# Mutations in a minibinder against a bacterial DUF7674 protein

The target is a bacterial DUF7674 domain-containing protein.

Target sequence: MFDVLLEVDPTFQPVWDAFADKWRDQTELPLYLALGDLARHVIGKLEGGQVRELQHIFAVVERWLADGDELVREATTIGLLEDLQNRNFHKTTSPDQLKQWLGPRSAAQWIEVERFWSGQIAKA

Starting binder: SLEWLERYYEKVFGEFDRAFINTVNNSEKSLEEKIDALEYLKGDVDIKMERYTKLGIVLLKQEKAAQ

Here is the predicted structure of the unmutated complex.
């Protein structure tokens, strides 16, 4: 999963190394915590204007949805895409600014996450 | 749906519980490393739980108002 991401975006390597060291005592590295760090990394690039890397990162996200197993596809949607839509991760940006880099599968899943939150809030 | 909410809860807070317990009980990590890990967990959980607790509060207030 993350090996492909590190190939296209070497700037994630220090984030990954710190994460892997912090959680080295776990039986399995915590996937949803790692995706939170990836979400912060992506949002950091958006806020800093480093949009070229975003293109490459979201190409990998699209491949996770296309070629990943059930675990990977689920984690991509409810782990990564949901975190990217959480406004509390953003300081100077908004989730809508990320839409331009979503591939077709990612865009469909992004809409499903939006529908979940809109449906719950609308009933509220 | 509720199924999505339950799966998110299971995945995120299951990882949190395991990470928390294993950190507190780890005899090989320094106190500084343990404090750093728990501060990280707190920051991550706070950001994620805010969305879900806000939704839960709104839904319960609506149920109360319907009484």
């Amino acid at each position: 999963m993350f090996d492909v991401l590190l190939e296209v975006d070497p700037t994630f390597q220090p984030v990954w190394d710190a994460f892997a060291d912090k959680w080295r005592d776990q039986t399995e590295l915590p996937l949803y915590l790692a995706l939170g760090d990836l979400a912060r990394h992506v949002i950091g690039k958006l806020e800093g204007g480093q949009v070229r890397e975003l293109q490459h990162i979201f190409a990998v996200v699209e491949r996770w949805l296309a070629d990943g197993d059930e675990l990977v596809r689920e984690a991509t949607t409810i782990g990564l895409l949901e975190d990217l839509q959480n406004r509390n991760f953003h300081k100077t940006t908004s989730p809508d600014q990320l839409k331009q880099w979503l591939g077709p599968r990612s865009a469909a899943q992004w809409i499903e996450v939006e529908r979940f939150w809109s449906g719950q809030i609308a009933k509220a | 749906s509720l199924e999505w909410l339950e799966r998110y809860y299971e995945k995120v807070f299951g990882e949190f519980d395991r990470a928390f317990i294993n950190t507190v009980n780890n005899s090989e990590k320094s106190l500084e490393e343990k404090i750093d890990a728990l501060e990280y967990l707190k920051g991550d959980v706070d950001i994620k739980m805010e969305r879900y607790t806000k939704l839960g509060i709104v839904l319960l207030k609506q149920e109360k108002a319907a009484q």

Every structure and binding effect described here is computed, and none is measured.

Round 1. The starting binder is the first baseline. V12I enlarges a valine in its first helix that rests against target Y32. The mutation is expected to leave the complex about as stable as before, so V12 stays. Isoleucine meets the same ring, and its extra carbon apparently adds little.

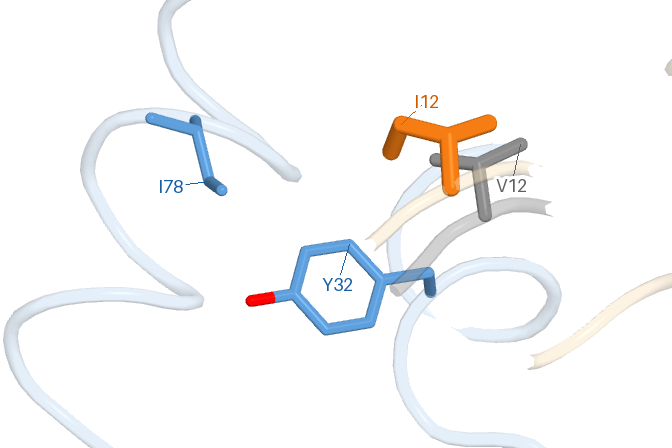
V12I beside target Y32 and I78, with the old side chain in gray, the new one in orange and target residues in blue. Each close-up shows one of several predicted models, with close polar atoms joined by dashes; the text goes by what most predictions agree on, which may be fewer bonds.

Round 2. E15M and I47D come together. Binder E15 lies against target P30, L31 and Y32 and hydrogen-bonds to the backbone of L31 through L33. Binder I47, in the second helix, touches target N86, N88 and F89. Predicted binding is essentially unchanged, and neither is kept. Methionine retains the packing without the backbone bonds, while aspartate hydrogen-bonds to target N86 and N88. Their separate effects could be small or could cancel.

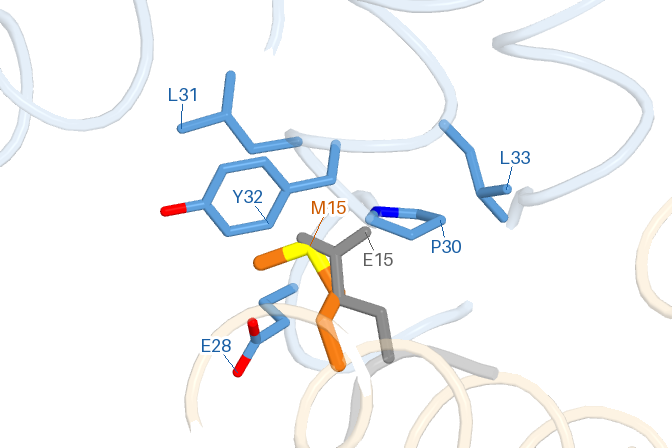
E15M with target E28, P30, L31, Y32 and L33.

Round 3. K29D reverses a charge in the binder's loop, where lysine pairs with target D25, bonds to the backbone of K22 and sits near the positive R24. The modelled binder is likely neither tighter nor looser than the baseline, so K29 remains. Aspartate pairs with R24 but lies near D25, apparently trading one attraction and repulsion for another.

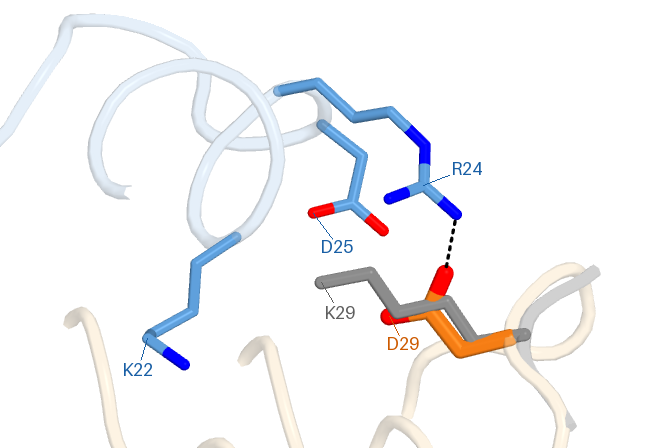
K29D with target K22, R24 and D25.

Round 4. L41M replaces a second-helix leucine that leans on target W23 and L33. It is expected to strengthen the complex and enters the baseline. Methionine touches the same two residues, so the contacts alone do not explain the gain. Its flexible, unbranched chain may fit this hydrophobic patch more comfortably.

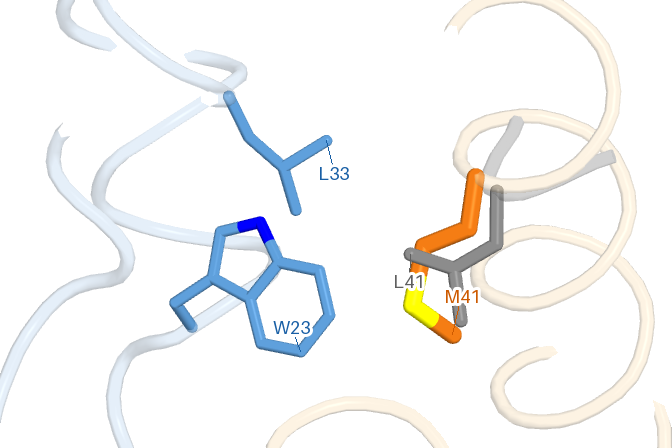
L41M with target W23 and L33.

Round 5. Y8I removes a first-helix aromatic ring that contacts target I78 and E82. Computed binding stays about the same, and Y8 is retained. Isoleucine keeps I78 but no longer reaches E82, suggesting that a smaller hydrophobic side chain is enough here.

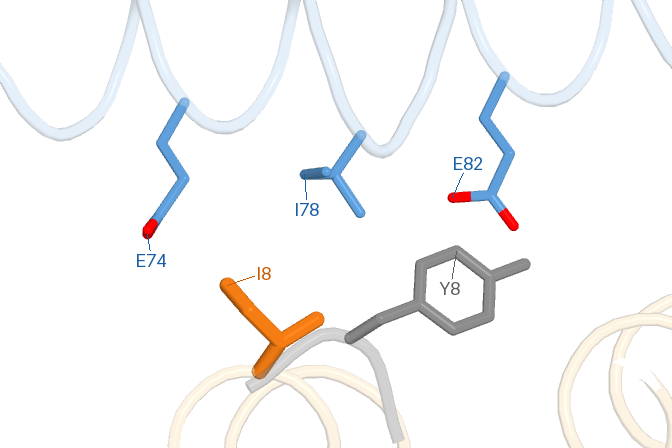
Y8I with target E74, I78 and E82.

Round 6. L55F puts a ring in place of a second-helix leucine lying against target W117 and Q120. The binder is predicted to hold about as tightly as the baseline, which stands. Phenylalanine keeps both partners and adds target I121, but this extra surface near the end of the target chain seems to be worth little.

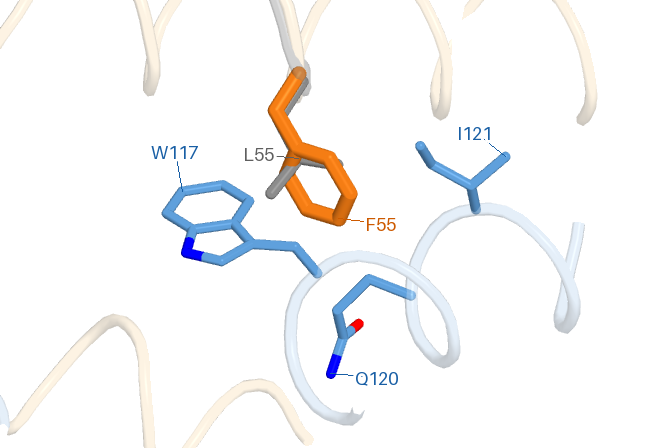
L55F with target W117, Q120 and I121.

Round 7. W4A and Y8R replace two first-helix aromatics. Both touch target I78, with W4 also meeting target F116 and Y8 meeting target E82. The pair is expected to leave the complex much as it is and is set aside. Alanine still touches F116, while arginine lies along I78 and F116 and forms a salt bridge with E82. Arginine may compensate for the missing tryptophan, or neither ring may matter much.

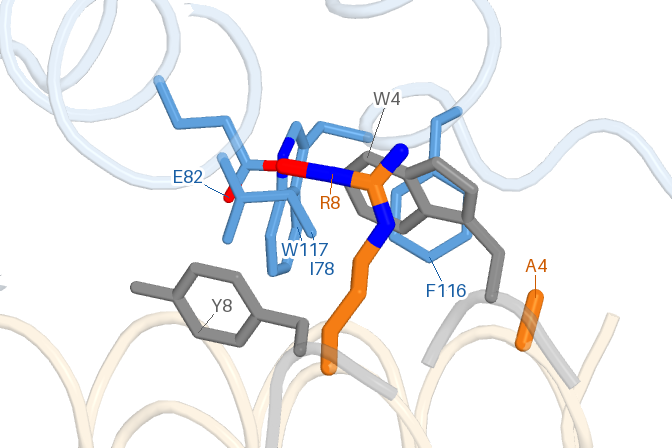
W4A and Y8R with target I78, E82, F116 and W117.

Round 8. A19V enlarges a first-helix alanine that touches target W23, and N26S shortens a loop asparagine that only grazes target D25 and Q26. Together they strengthen predicted binding, and both join L41M in the baseline. Valine reaches target Q26, P30 and L33 as well as W23, and serine hydrogen-bonds to D25. Better filling of a largely hydrophobic hollow is a plausible reason, though neither mutation is tested alone.

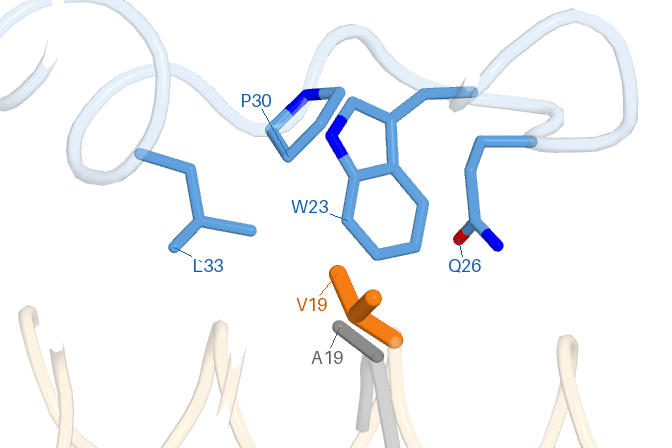
A19V with target W23, Q26, P30 and L33.

Round 9. E15H replaces the glutamate bonded to the backbone of target L31 through L33, while V19G removes the side chain nestled among target W23, Q26, P30 and L33. The binder is predicted to be far looser than the baseline, and both are dropped. It cannot be placed reliably on the target, so there are no new contacts to interpret. Glycine may empty the hollow and destabilize the helix, but histidine could also contribute.

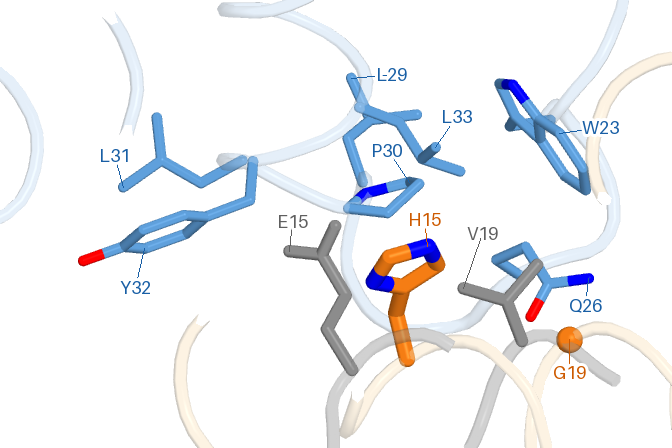
E15H and V19G with target W23, Q26 and L29 through L33.

Round 10. K11V replaces a first-helix lysine salt-bridged to target E74, and E15D shortens the glutamate lying along target P30 through L33. The pair is expected to weaken the complex, so the baseline holds. Valine gives up the salt bridge and touches target Y32 and I78. Aspartate keeps P30 and the backbone bonds to L31 and Y32, but loses the remaining contacts. Either mutation could be responsible, and both introduce residues less suited to a helix.

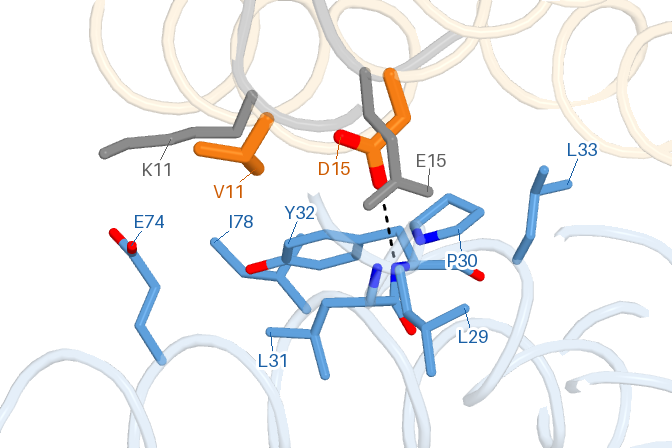
K11V and E15D with target L29 through L33, E74 and I78.

Round 11. E15K reverses the charge of that same backbone-bonded glutamate. It leaves predicted binding about the same and is not adopted. Lysine abandons the old contacts and forms a salt bridge with target E28. The backbone bonds therefore look replaceable, at least when another interaction is available.

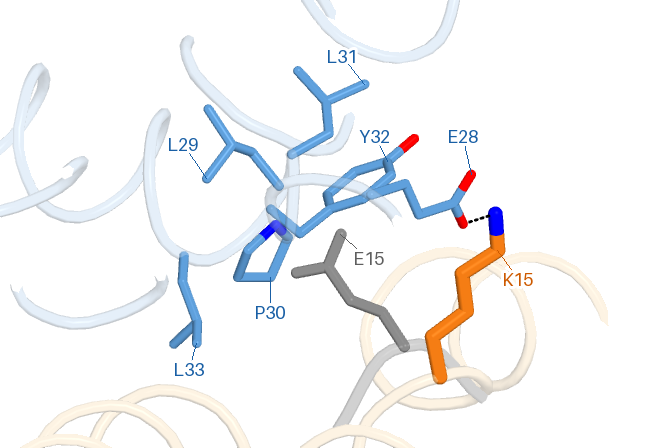
E15K with target E28 through L33.

Round 12. E15Y puts an aromatic ring where the glutamate meets target P30 through L33. The modelled binder is likely no tighter or looser than the baseline, and E15 stays. Tyrosine rests on P30 and L33 without the hydrogen bonds, while binder F16, V19 and M41 lose touch with L33. The new packing may simply displace existing packing.

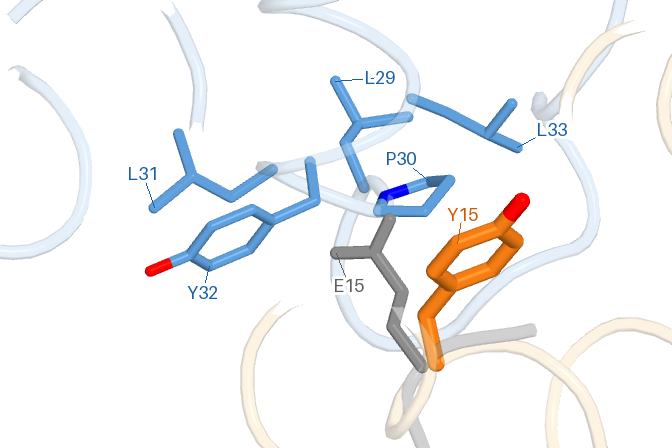
E15Y with target L29 through L33.

Round 13. V12S puts a small polar side chain in place of the valine against target Y32. It is expected to weaken the complex and is discarded. Serine hardly reaches the ring. Since isoleucine does about as well as valine in round 1, this position seems to need enough hydrophobic bulk to cover Y32.

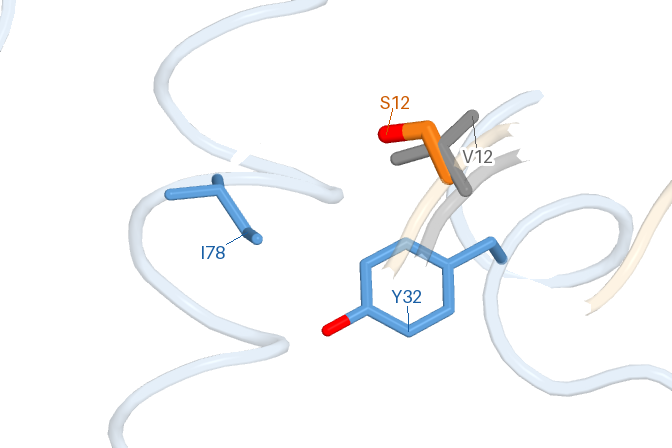
V12S with target Y32 and I78.

Round 14. V19N introduces an amide where valine contacts target W23, Q26, P30 and L33. It weakens computed binding, so V19 remains. Asparagine keeps only W23 and P30, and binder F16 and M41 also lose contact with L33. A polar group probably gives up water here without finding good hydrogen-bond partners in return.

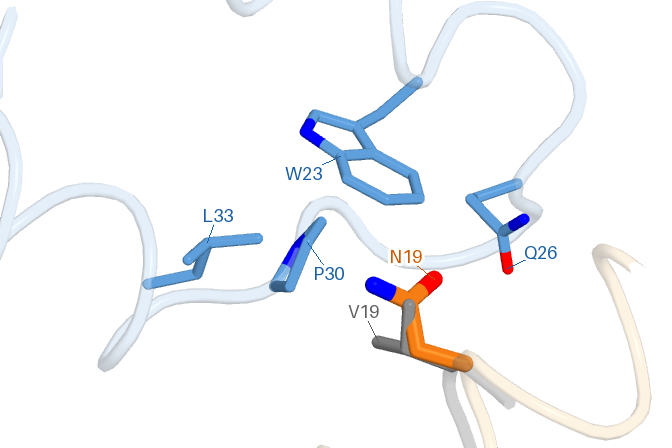
V19N with target W23, Q26, P30 and L33.

Round 15. K11R swaps the lysine paired with target E74 for a larger positive residue. Predicted affinity is close to that of the baseline, which is retained. Arginine preserves the salt bridge and also lies against target Y32 and I78, suggesting that either positive side chain serves and the added surface counts for little.

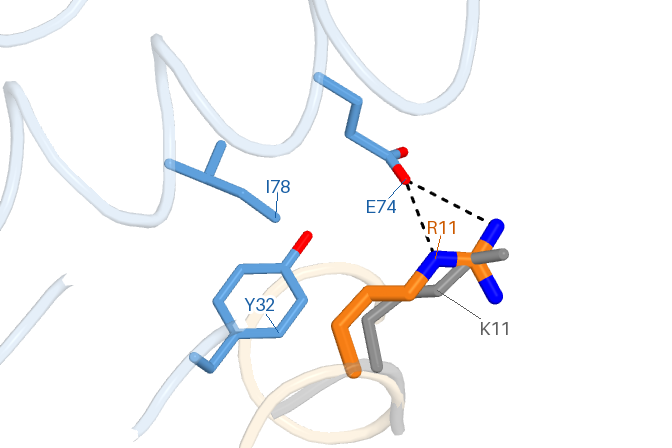
K11R with target Y32, E74 and I78.

Round 16. D44K reverses the charge of a second-helix aspartate that touches target L33 and forms a salt bridge with target R40. It is expected to strengthen the complex greatly and is carried into the baseline. Lysine still touches L33, hydrogen-bonds to its backbone and pairs with target D37, although it sits near the positive R40. Binder Y40 also gains packing against target W23 and L33. Satisfying D37 and the backbone seems to outweigh the repulsion, so an existing salt bridge need not mark the best charge for a position.

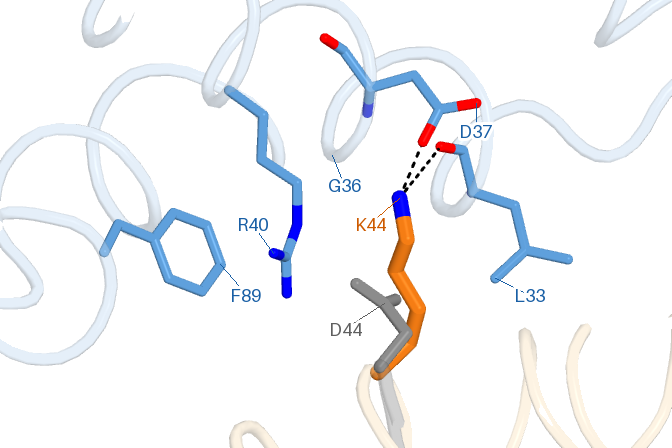
D44K with target L33, G36, D37, R40 and F89.

Round 17. R51V shortens a second-helix arginine that lies against target E82 and W117 and hydrogen-bonds to the E82 backbone. Predicted binding weakens sharply, and R51 stays. Valine touches both residues but cannot supply that hydrogen bond, and binder L5 and Y8 lose contact with target W117 and F116, respectively. Arginine's reach and its positive charge beside an acidic residue probably both matter.

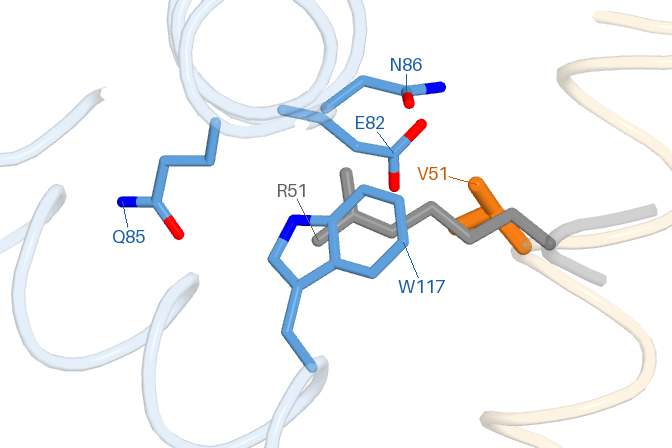
R51V with target E82, Q85, N86 and W117.

Round 18. N22S trims a first-helix asparagine that hydrogen-bonds to target Q26. The modelled binder is likely about as tight as the baseline, so the mutation is left out. Serine bonds to the same partner, which suggests that either small polar residue can do the job.

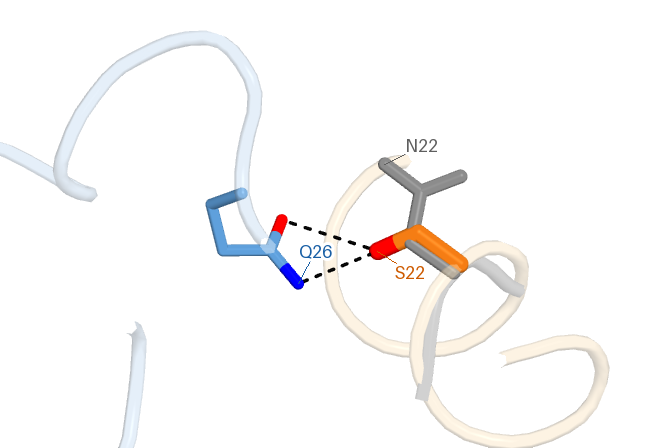
N22S with target Q26.

Round 19. Y52M replaces a second-helix tyrosine resting against target W117. It is expected to weaken the complex greatly and is not kept. Methionine only brushes W117, while binder Y8 trades its contacts with target E74 and F116 for E82 and W117. The broad, rigid tyrosine ring probably covers the tryptophan in a way that a flexible chain cannot.

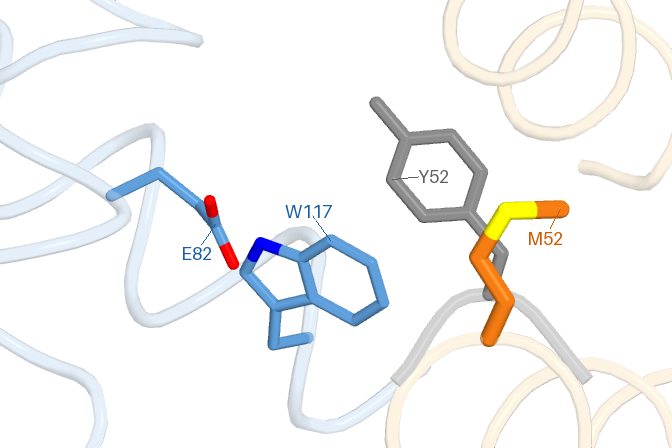
Y52M with target E82 and W117.

The best design overall is the baseline from round 16. It carries A19V, N26S, L41M and D44K and is predicted to bind far better than the starting binder.

Final binder: SLEWLERYYEKVFGEFDRVFINTVNSSEKSLEEKIDALEYMKGKVDIKMERYTKLGIVLLKQEKAAQ

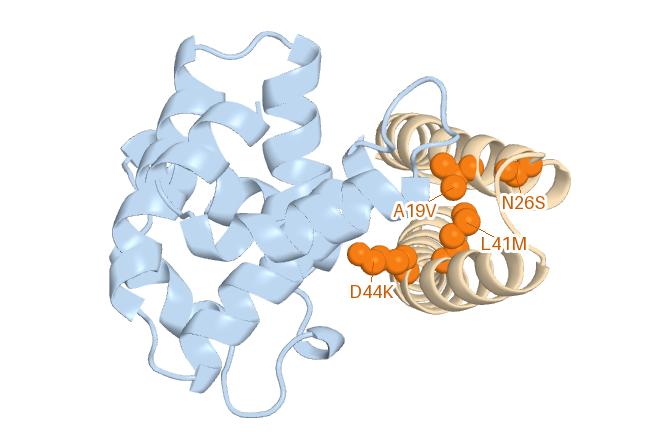
The whole final complex, with the target in pale blue, the binder in pale orange and side chains that differ from the start as orange spheres.

Against this target, the predictions favor hydrophobic coverage of the patch formed by its W23, P30, Y32 and L33. On the binder, that means valine or isoleucine at 12, methionine at 41 and valine at 19, the last introduced alongside serine at 26. They strongly favor lysine over aspartate at binder position 44, facing target D37. Around target E82 and W117, they favor a long, positive hydrogen-bond donor at binder position 51 and an aromatic ring at 52, supplied here by arginine and tyrosine.

Binder positions 8, 15, 22, 29 and 55 tolerate the single mutations tried, and 11 accepts lysine or arginine. The predictions argue against small polar residues at 12 or 19, and most clearly against valine at 51 or methionine at 52. They also disfavor K11V with E15D and, strongly, E15H with V19G, though the cost within each pair cannot be assigned to one mutation.